Biochemist: What surface does this minibinder cover on its target, a bacterial DUF6933 domain-containing protein?

The target sequence is MLHLHCTKKLLARIKAEIVAPGPSDTALGSWYATVIFWKPQIVLLVSERTLLPVLMPLAPAATLARRFPAQLALVLKEHGVPAEFITQEIWRMDTVQFSKTANRSVVGILNEFVRQAEFWLAAYAYEKGDDDDLLAISAKLAETPCSPLYKGPVSPDRALHELVKAGAQA

The starting binder is MSEELKKELRKYIKEIIDEMQKYMKKRKEYSVPDLFHFIITGGSKFGGSESGKRLKELMNGFNRKELKEFVKLIKEVLEE

Predicted starting complex, target first:
Amino acid sequence: MLHLHCTKKLLARIKAEIVAPGPSDTALGSWYATVIFWKPQIVLLVSERTLLPVLMPLAPAATLARRFPAQLALVLKEHGVPAEFITQEIWRMDTVQFSKTANRSVVGILNEFVRQAEFWLAAYAYEKGDDDDLLAISAKLAETPCSPLYKGPVSPDRALHELVKAGAQA
Amino acid sequence: MSEELKKELRKYIKEIIDEMQKYMKKRKEYSVPDLFHFIITGGSKFGGSESGKRLKELMNGFNRKELKEFVKLIKEVLEE
């Protein structure tokens, strides 16, 4: 089961039943999601456990949750994550729940990443649907030092690798 | 953005490049991503930077057009 904690901006664009905030049973935990008001509009998703960012097109909004597992798989592959981990993660995303946000620390990172993504979207002159640009920007965001991670991995890409490594050794 | 602001931005960009080079103790060719990571963190990996923090504050106020102009300025300085 996938749990998406969505900002008001994103909830206004999706037509889904809203439930109380809750966990996901995926290794990367629940995800926090918001809209970037670029042209075209983009969704930013951030893992609660690793702060790993994922960018994807918003449109069509009705298919966002169905499209996310495939986009996450591409992002994880670019990070060099083993195919077995990716397959298990995607397999657990067979059902979806939507809620409001709950964790203010993650929302703070989400907002910082929205701003940083706008910097890179400008640099690439992003106009429509170059999936490679969004993958590249997702990878750049994942290298960003995040204050909640300073005592450990420092950045989301390193937090992802620590989580994957710990799972492989357990 | 005004020519006065562009001149100020170029000054700060050159200052953070100098700070990065001094910290590494070796001349290095820096990329746009390197400068962005410096600015976003306020130079924390390089012992902290007043110029980096000032650039971050200015950048946070930029609209989409101004962001495009700022990226162009960075590219111009790196190619000098």

Structural biologist: Mostly a helical face. Binder helices 2, 3 and 4 gather around the target's Phe119 and Trp120, with its Arg115, Trp38 and Glu143 further out. All structures and outcomes here are computed predictions, untested by experiment.

Biochemist: Does the binder replacement Lys75Tyr raise predicted binding?

Structural biologist: It does, and it becomes the best design so far. Lys75, on helix 4, only grazes the target's Ala123. Tyrosine lies against the target's Tyr126 and Glu127 and hydrogen-bonds to the latter. Binder Val71 and Lys72 also gain contact with Tyr126, although Leu67 loses the target's Phe119. The ring probably helps by covering more surface.

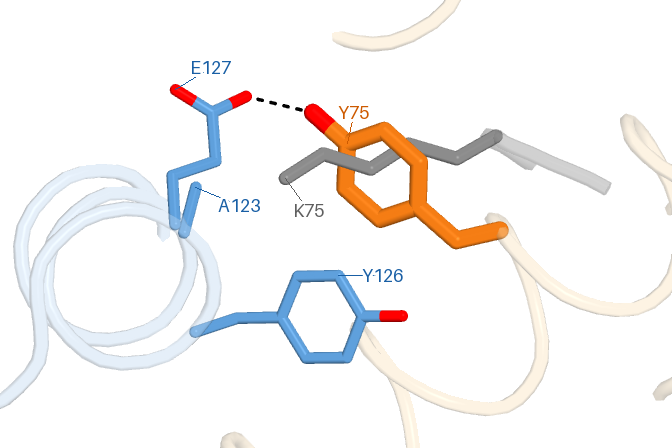
Lys75Tyr beside target Ala123, Tyr126 and Glu127, with the old side chain gray, the new one orange and target residues blue. The close-ups each come from a single predicted structure, whose polar contacts are dashed; the discussion ignores those that don't recur across predictions.

Biochemist: Does Val71Leu gain or lose predicted affinity against that design?

Structural biologist: It loses a great deal, so valine stays. Val71, on helix 4, nestles among the target's Phe119, Ala122, Ala123 and Tyr126. With leucine, the binder has no reliable placement. Both are hydrophobic, so I suspect the longer side chain overfills the space.

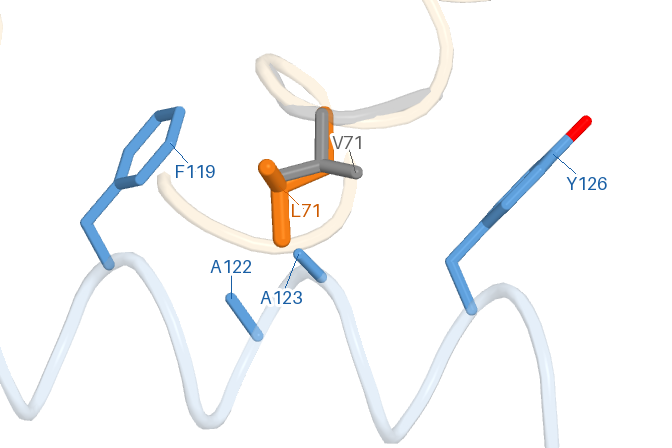
Val71Leu laid onto the earlier design's pose, with target Phe119, Ala122, Ala123 and Tyr126.

Biochemist: Do Phe36Leu, Ile40Phe, Lys68Leu and Phe70Ile together make a stronger or weaker predicted binder?

Structural biologist: A far weaker one, with no dependable pose. Binder Phe36 and Ile40, on helix 2, and Phe70, on helix 4, all meet the target's Phe119, while Lys68 is peripheral. Reshaping that hydrophobic cluster may spoil its fit, but no one replacement can be blamed.

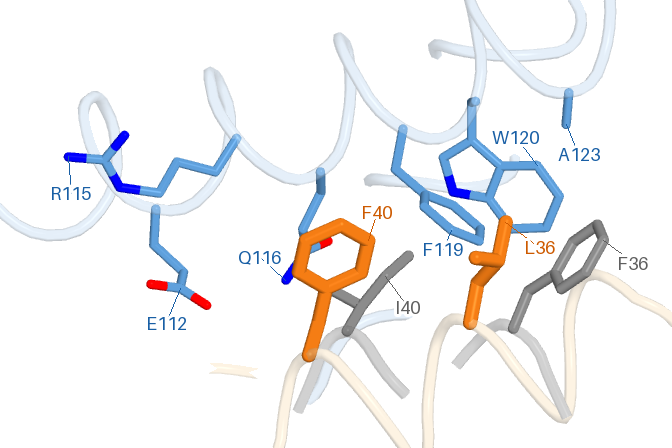
Ile40Phe and Phe36Leu laid onto the earlier design's pose, near target Gln116, Phe119, Trp120 and Ala123.

Biochemist: Do Leu67Phe, Phe70Leu, Lys72Phe and Ile74Asp, all on helix 4, raise predicted binding?

Structural biologist: They don't; they lower it sharply. Leu67 originally rests on the target's Glu118, Lys72 on its Tyr126, and Phe70 and Ile74 on its Phe119. Afterward, no pose is trustworthy. Burying an aspartate beside a ring could be costly, though its effect isn't isolated.

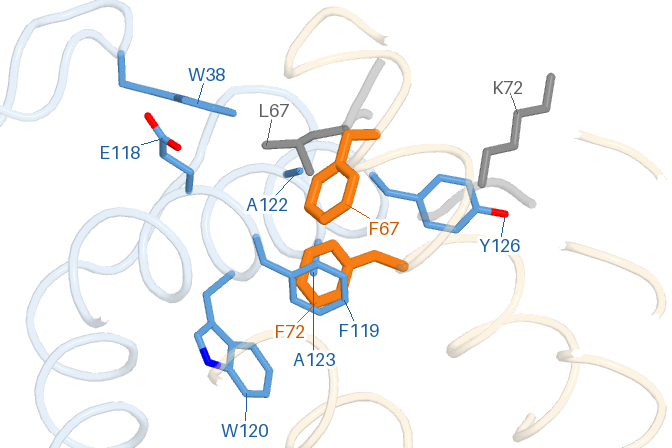
Leu67Phe and Lys72Phe laid onto the earlier design's pose, near target Glu118, Phe119 and Tyr126.

Biochemist: Does Phe70Arg alone gain or lose predicted affinity?

Structural biologist: It loses heavily. Binder Phe70 presses against the target's Phe119, and with arginine the binder's position becomes uncertain. A flexible, charged side chain is presumably a poor substitute for that fitted ring.

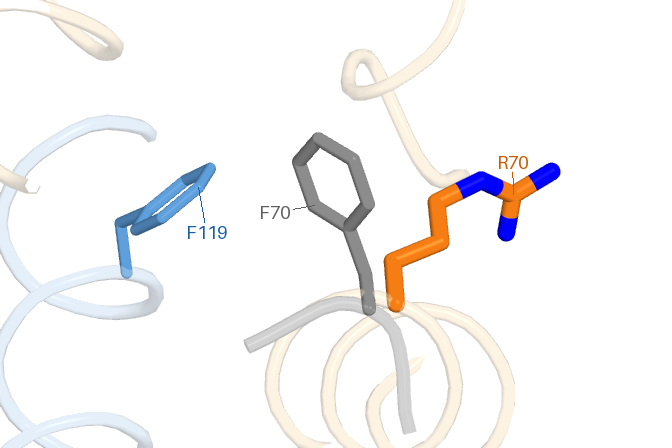
Phe70Arg beside target Phe119.

Biochemist: With Ile39Ala, Lys68Arg, Lys72Arg and Tyr75His, is the binder predicted to be stronger or weaker?

Structural biologist: Weaker, and it cannot be placed reliably. Binder Ile39 and Lys68 make only light contacts, while Lys72 and Tyr75 lie on the target's Tyr126. The arginines preserve charge, so trimming Ile39 or losing the tyrosine seems likelier to matter, but I can't separate them.

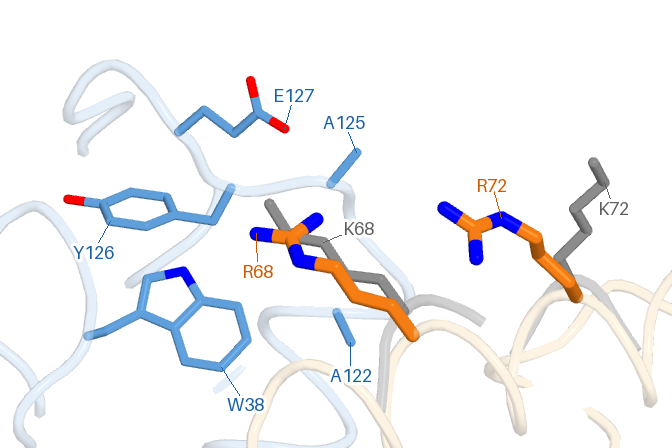
Lys68Arg and Lys72Arg near target Trp38, Ala122, Ala125, Tyr126 and Glu127.

Biochemist: Does Ser44Arg raise predicted binding?

Structural biologist: It does, and it joins Tyr75 in the best design so far. Ser44, in the loop after helix 2, has no consistent partner. Arginine forms a salt bridge with the target's Glu112 and hydrogen-bonds to its Tyr150 and the backbone of its Pro145. Its length and charged tip apparently suit a polar patch beyond serine's reach.

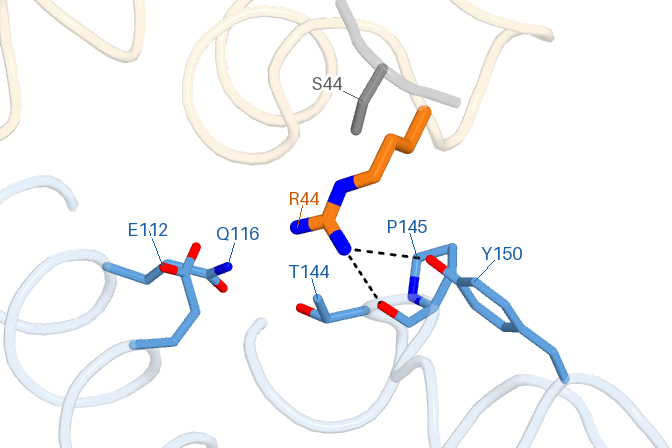
Ser44Arg with target Glu112, Gln116, Thr144, Pro145 and Tyr150.

Biochemist: Does Arg64Tyr gain or lose predicted affinity?

Structural biologist: It loses substantially. Arg64, on helix 4, lies against the target's Trp38 and Lys39, putting two positive charges close together. Tyrosine keeps only the Trp38 contact. Removing the repulsion ought to help, so the contacts don't readily explain the loss.

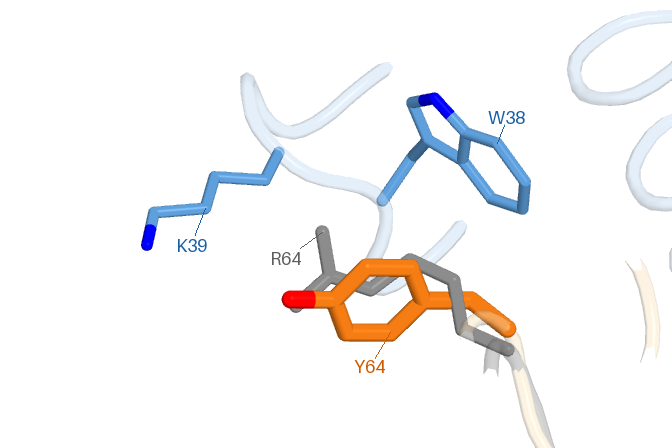
Arg64Tyr beside target Trp38 and Lys39.

Biochemist: Is the Tyr75Phe design a stronger or weaker predicted binder?

Structural biologist: A weaker one. In the best design so far, binder Tyr75 touches the target's Tyr126 but no longer shows the hydrogen bond to its Glu127. Phenylalanine touches both. The hydroxyl may suit this partly polar edge, but the contacts don't establish why.

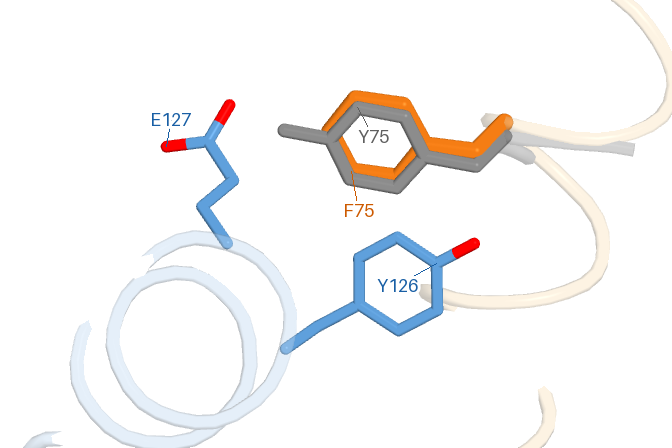
Tyr75Phe beside target Tyr126 and Glu127.

Biochemist: Do Ile39Ala, Lys45Pro, Asn60Leu and Phe70Tyr raise predicted binding?

Structural biologist: They don't; it drops steeply, leaving no credible pose. Binder Lys45 normally forms a salt bridge with the target's Glu143 and touches its Pro145. Ile39 and Phe70 meet its Phe119, and Asn60 brushes its Arg115. Proline removes the charge and constrains the loop, but the other replacements could matter as much.

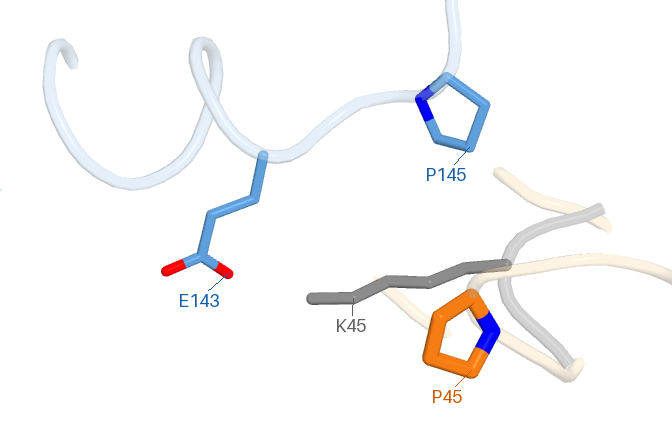
Lys45Pro near target Glu143 and Pro145.

Biochemist: Does Phe36Met gain or lose predicted affinity?

Structural biologist: Neither; it is about the same, and phenylalanine stays. Binder Phe36 covers the target's Phe119, Trp120 and Ala123. Methionine keeps the first two, suggesting that a flexible hydrophobic chain can do most of the ring's work.

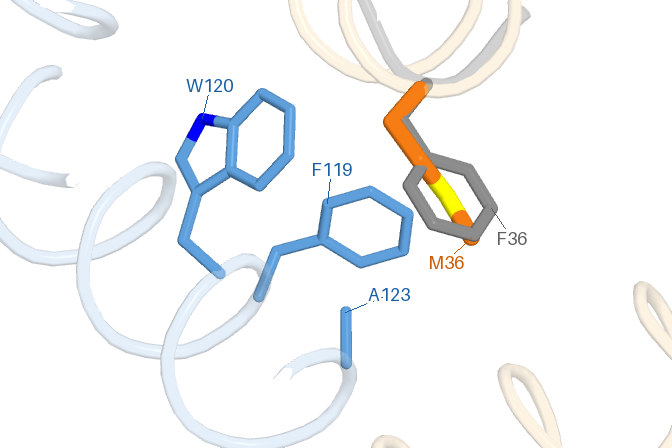
Phe36Met against target Phe119, Trp120 and Ala123.

Biochemist: Does His37Tyr make a stronger or weaker predicted binder?

Structural biologist: A weaker one. His37, on helix 2, sits against the target's Trp120, Lys140 and Glu143. Tyrosine keeps Trp120 and hydrogen-bonds to the Lys140 backbone, but loses Glu143. Binder Arg44 also loses its salt bridge with the target's Glu112. The larger ring may disturb its surroundings more than one hydrogen bond repays.

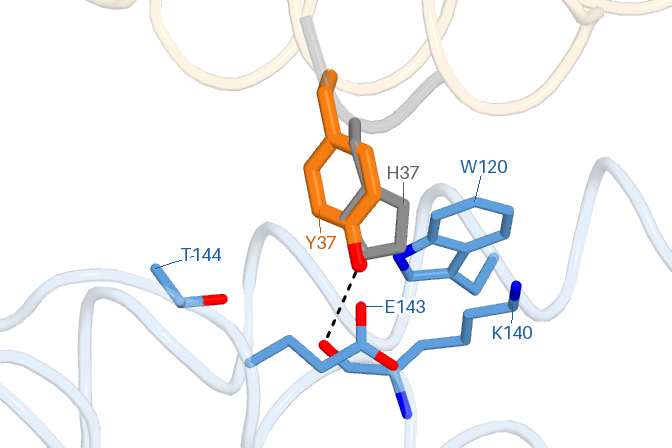
His37Tyr with target Trp120, Lys140, Glu143 and Thr144.

Biochemist: Does Ile40Val raise predicted binding?

Structural biologist: It does, by a large margin, so Val40 enters the best design so far. Binder Ile40 contacts the target's Gln116, Phe119 and Trp120. Valine keeps the first two, and binder Arg44 loses its hydrogen bond to the target's Tyr150. Those losses don't explain a gain, but perhaps dropping one carbon lets helix 2 seat more comfortably.

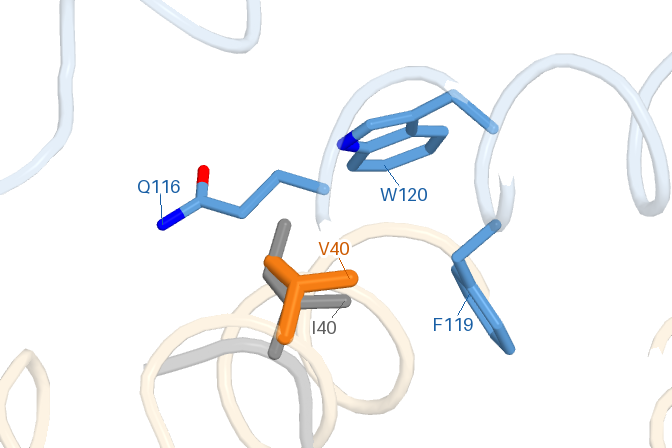
Ile40Val beside target Gln116, Phe119 and Trp120.

Biochemist: Does combining Ile39Met, Met59Val, Arg64Ile and Ile74Leu gain or lose predicted affinity?

Structural biologist: It loses a great deal, and the pose becomes unreliable. Binder Ile39, Met59 and Ile74 approach the target's Phe119 from three helices, while Arg64 lies on its Trp38. The three replacements around Phe119 stay hydrophobic, so shape may matter, although the change at 64 could also be responsible.

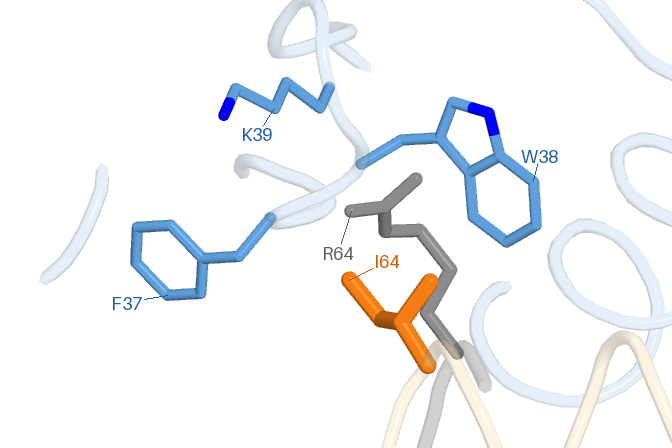
Arg64Ile near target Phe37, Trp38 and Lys39.

Biochemist: Do Lys6Ile, Val32Leu, Pro33Asp and Arg64Lys make a stronger or weaker predicted binder?

Structural biologist: A stronger one, and all four are kept. Binder positions 6 and 32 make no persistent target contact before or after. Pro33, on helix 2, skims the target's Trp120 and Lys140, whereas aspartate forms a salt bridge with Lys140. Binder Lys64 keeps the target's Trp38 without sitting close to its positive Lys39, and Val40 gains a backbone hydrogen bond to the target's Gln116. Better charge matching is a plausible reason, but no replacement earns individual credit.

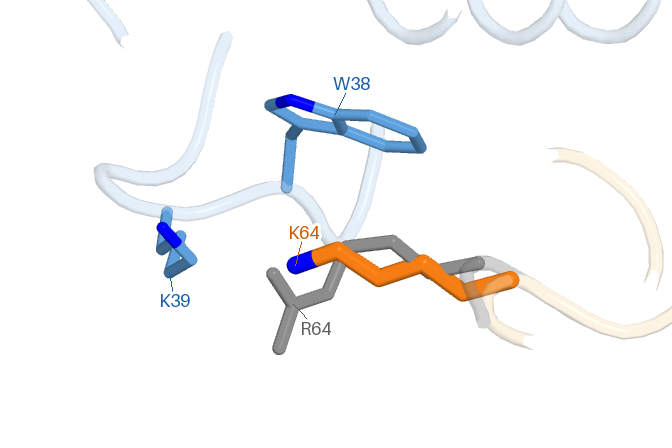
Arg64Lys beside target Trp38 and Lys39.

Biochemist: Which design is best overall?

Structural biologist: That last one, carrying Lys6Ile, Val32Leu, Pro33Asp, Ile40Val, Ser44Arg, Arg64Lys and Lys75Tyr. It is predicted to bind far better than the start, with a confidently modelled interface.

Its sequence is MSEELIKELRKYIKEIIDEMQKYMKKRKEYSLDDLFHFIVTGGRKFGGSESGKRLKELMNGFNKKELKEFVKLIYEVLEE

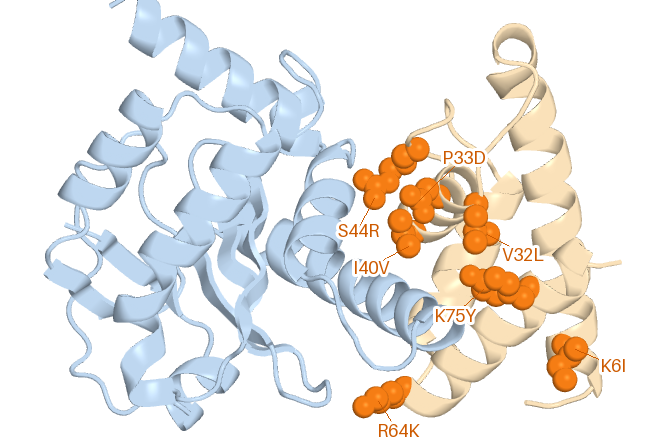
The final complex, with the target pale blue, the binder pale orange and side chains that differ from the start as orange spheres.

Biochemist: What does this target want from a binder?

Structural biologist: The predictions favor a closely fitted hydrophobic collar around the target's Phe119, built from binder Phe36, Ile39, Val40, Met59, Leu67, Phe70, Val71 and Ile74. Small valines suit 40 and 71, while 36 accepts methionine. Further out, they favor tyrosine at 75 against the target's Tyr126, histidine at 37 by its Trp120, and lysine or arginine at 64 on its Trp38.

At the rim, the favored design pairs opposite charges: binder Arg44 and Lys56 with the target's Glu112, Lys45 with its Glu143, and Asp33 with its Lys140. The backbone at binder positions 60 and 62 hydrogen-bonds to the target's Arg115.

The predictions argue against extra bulk at 40 or 71, arginine at 70, tyrosine at 37 or 64, phenylalanine at 75, and reshaping several residues around the target's Phe119 at once.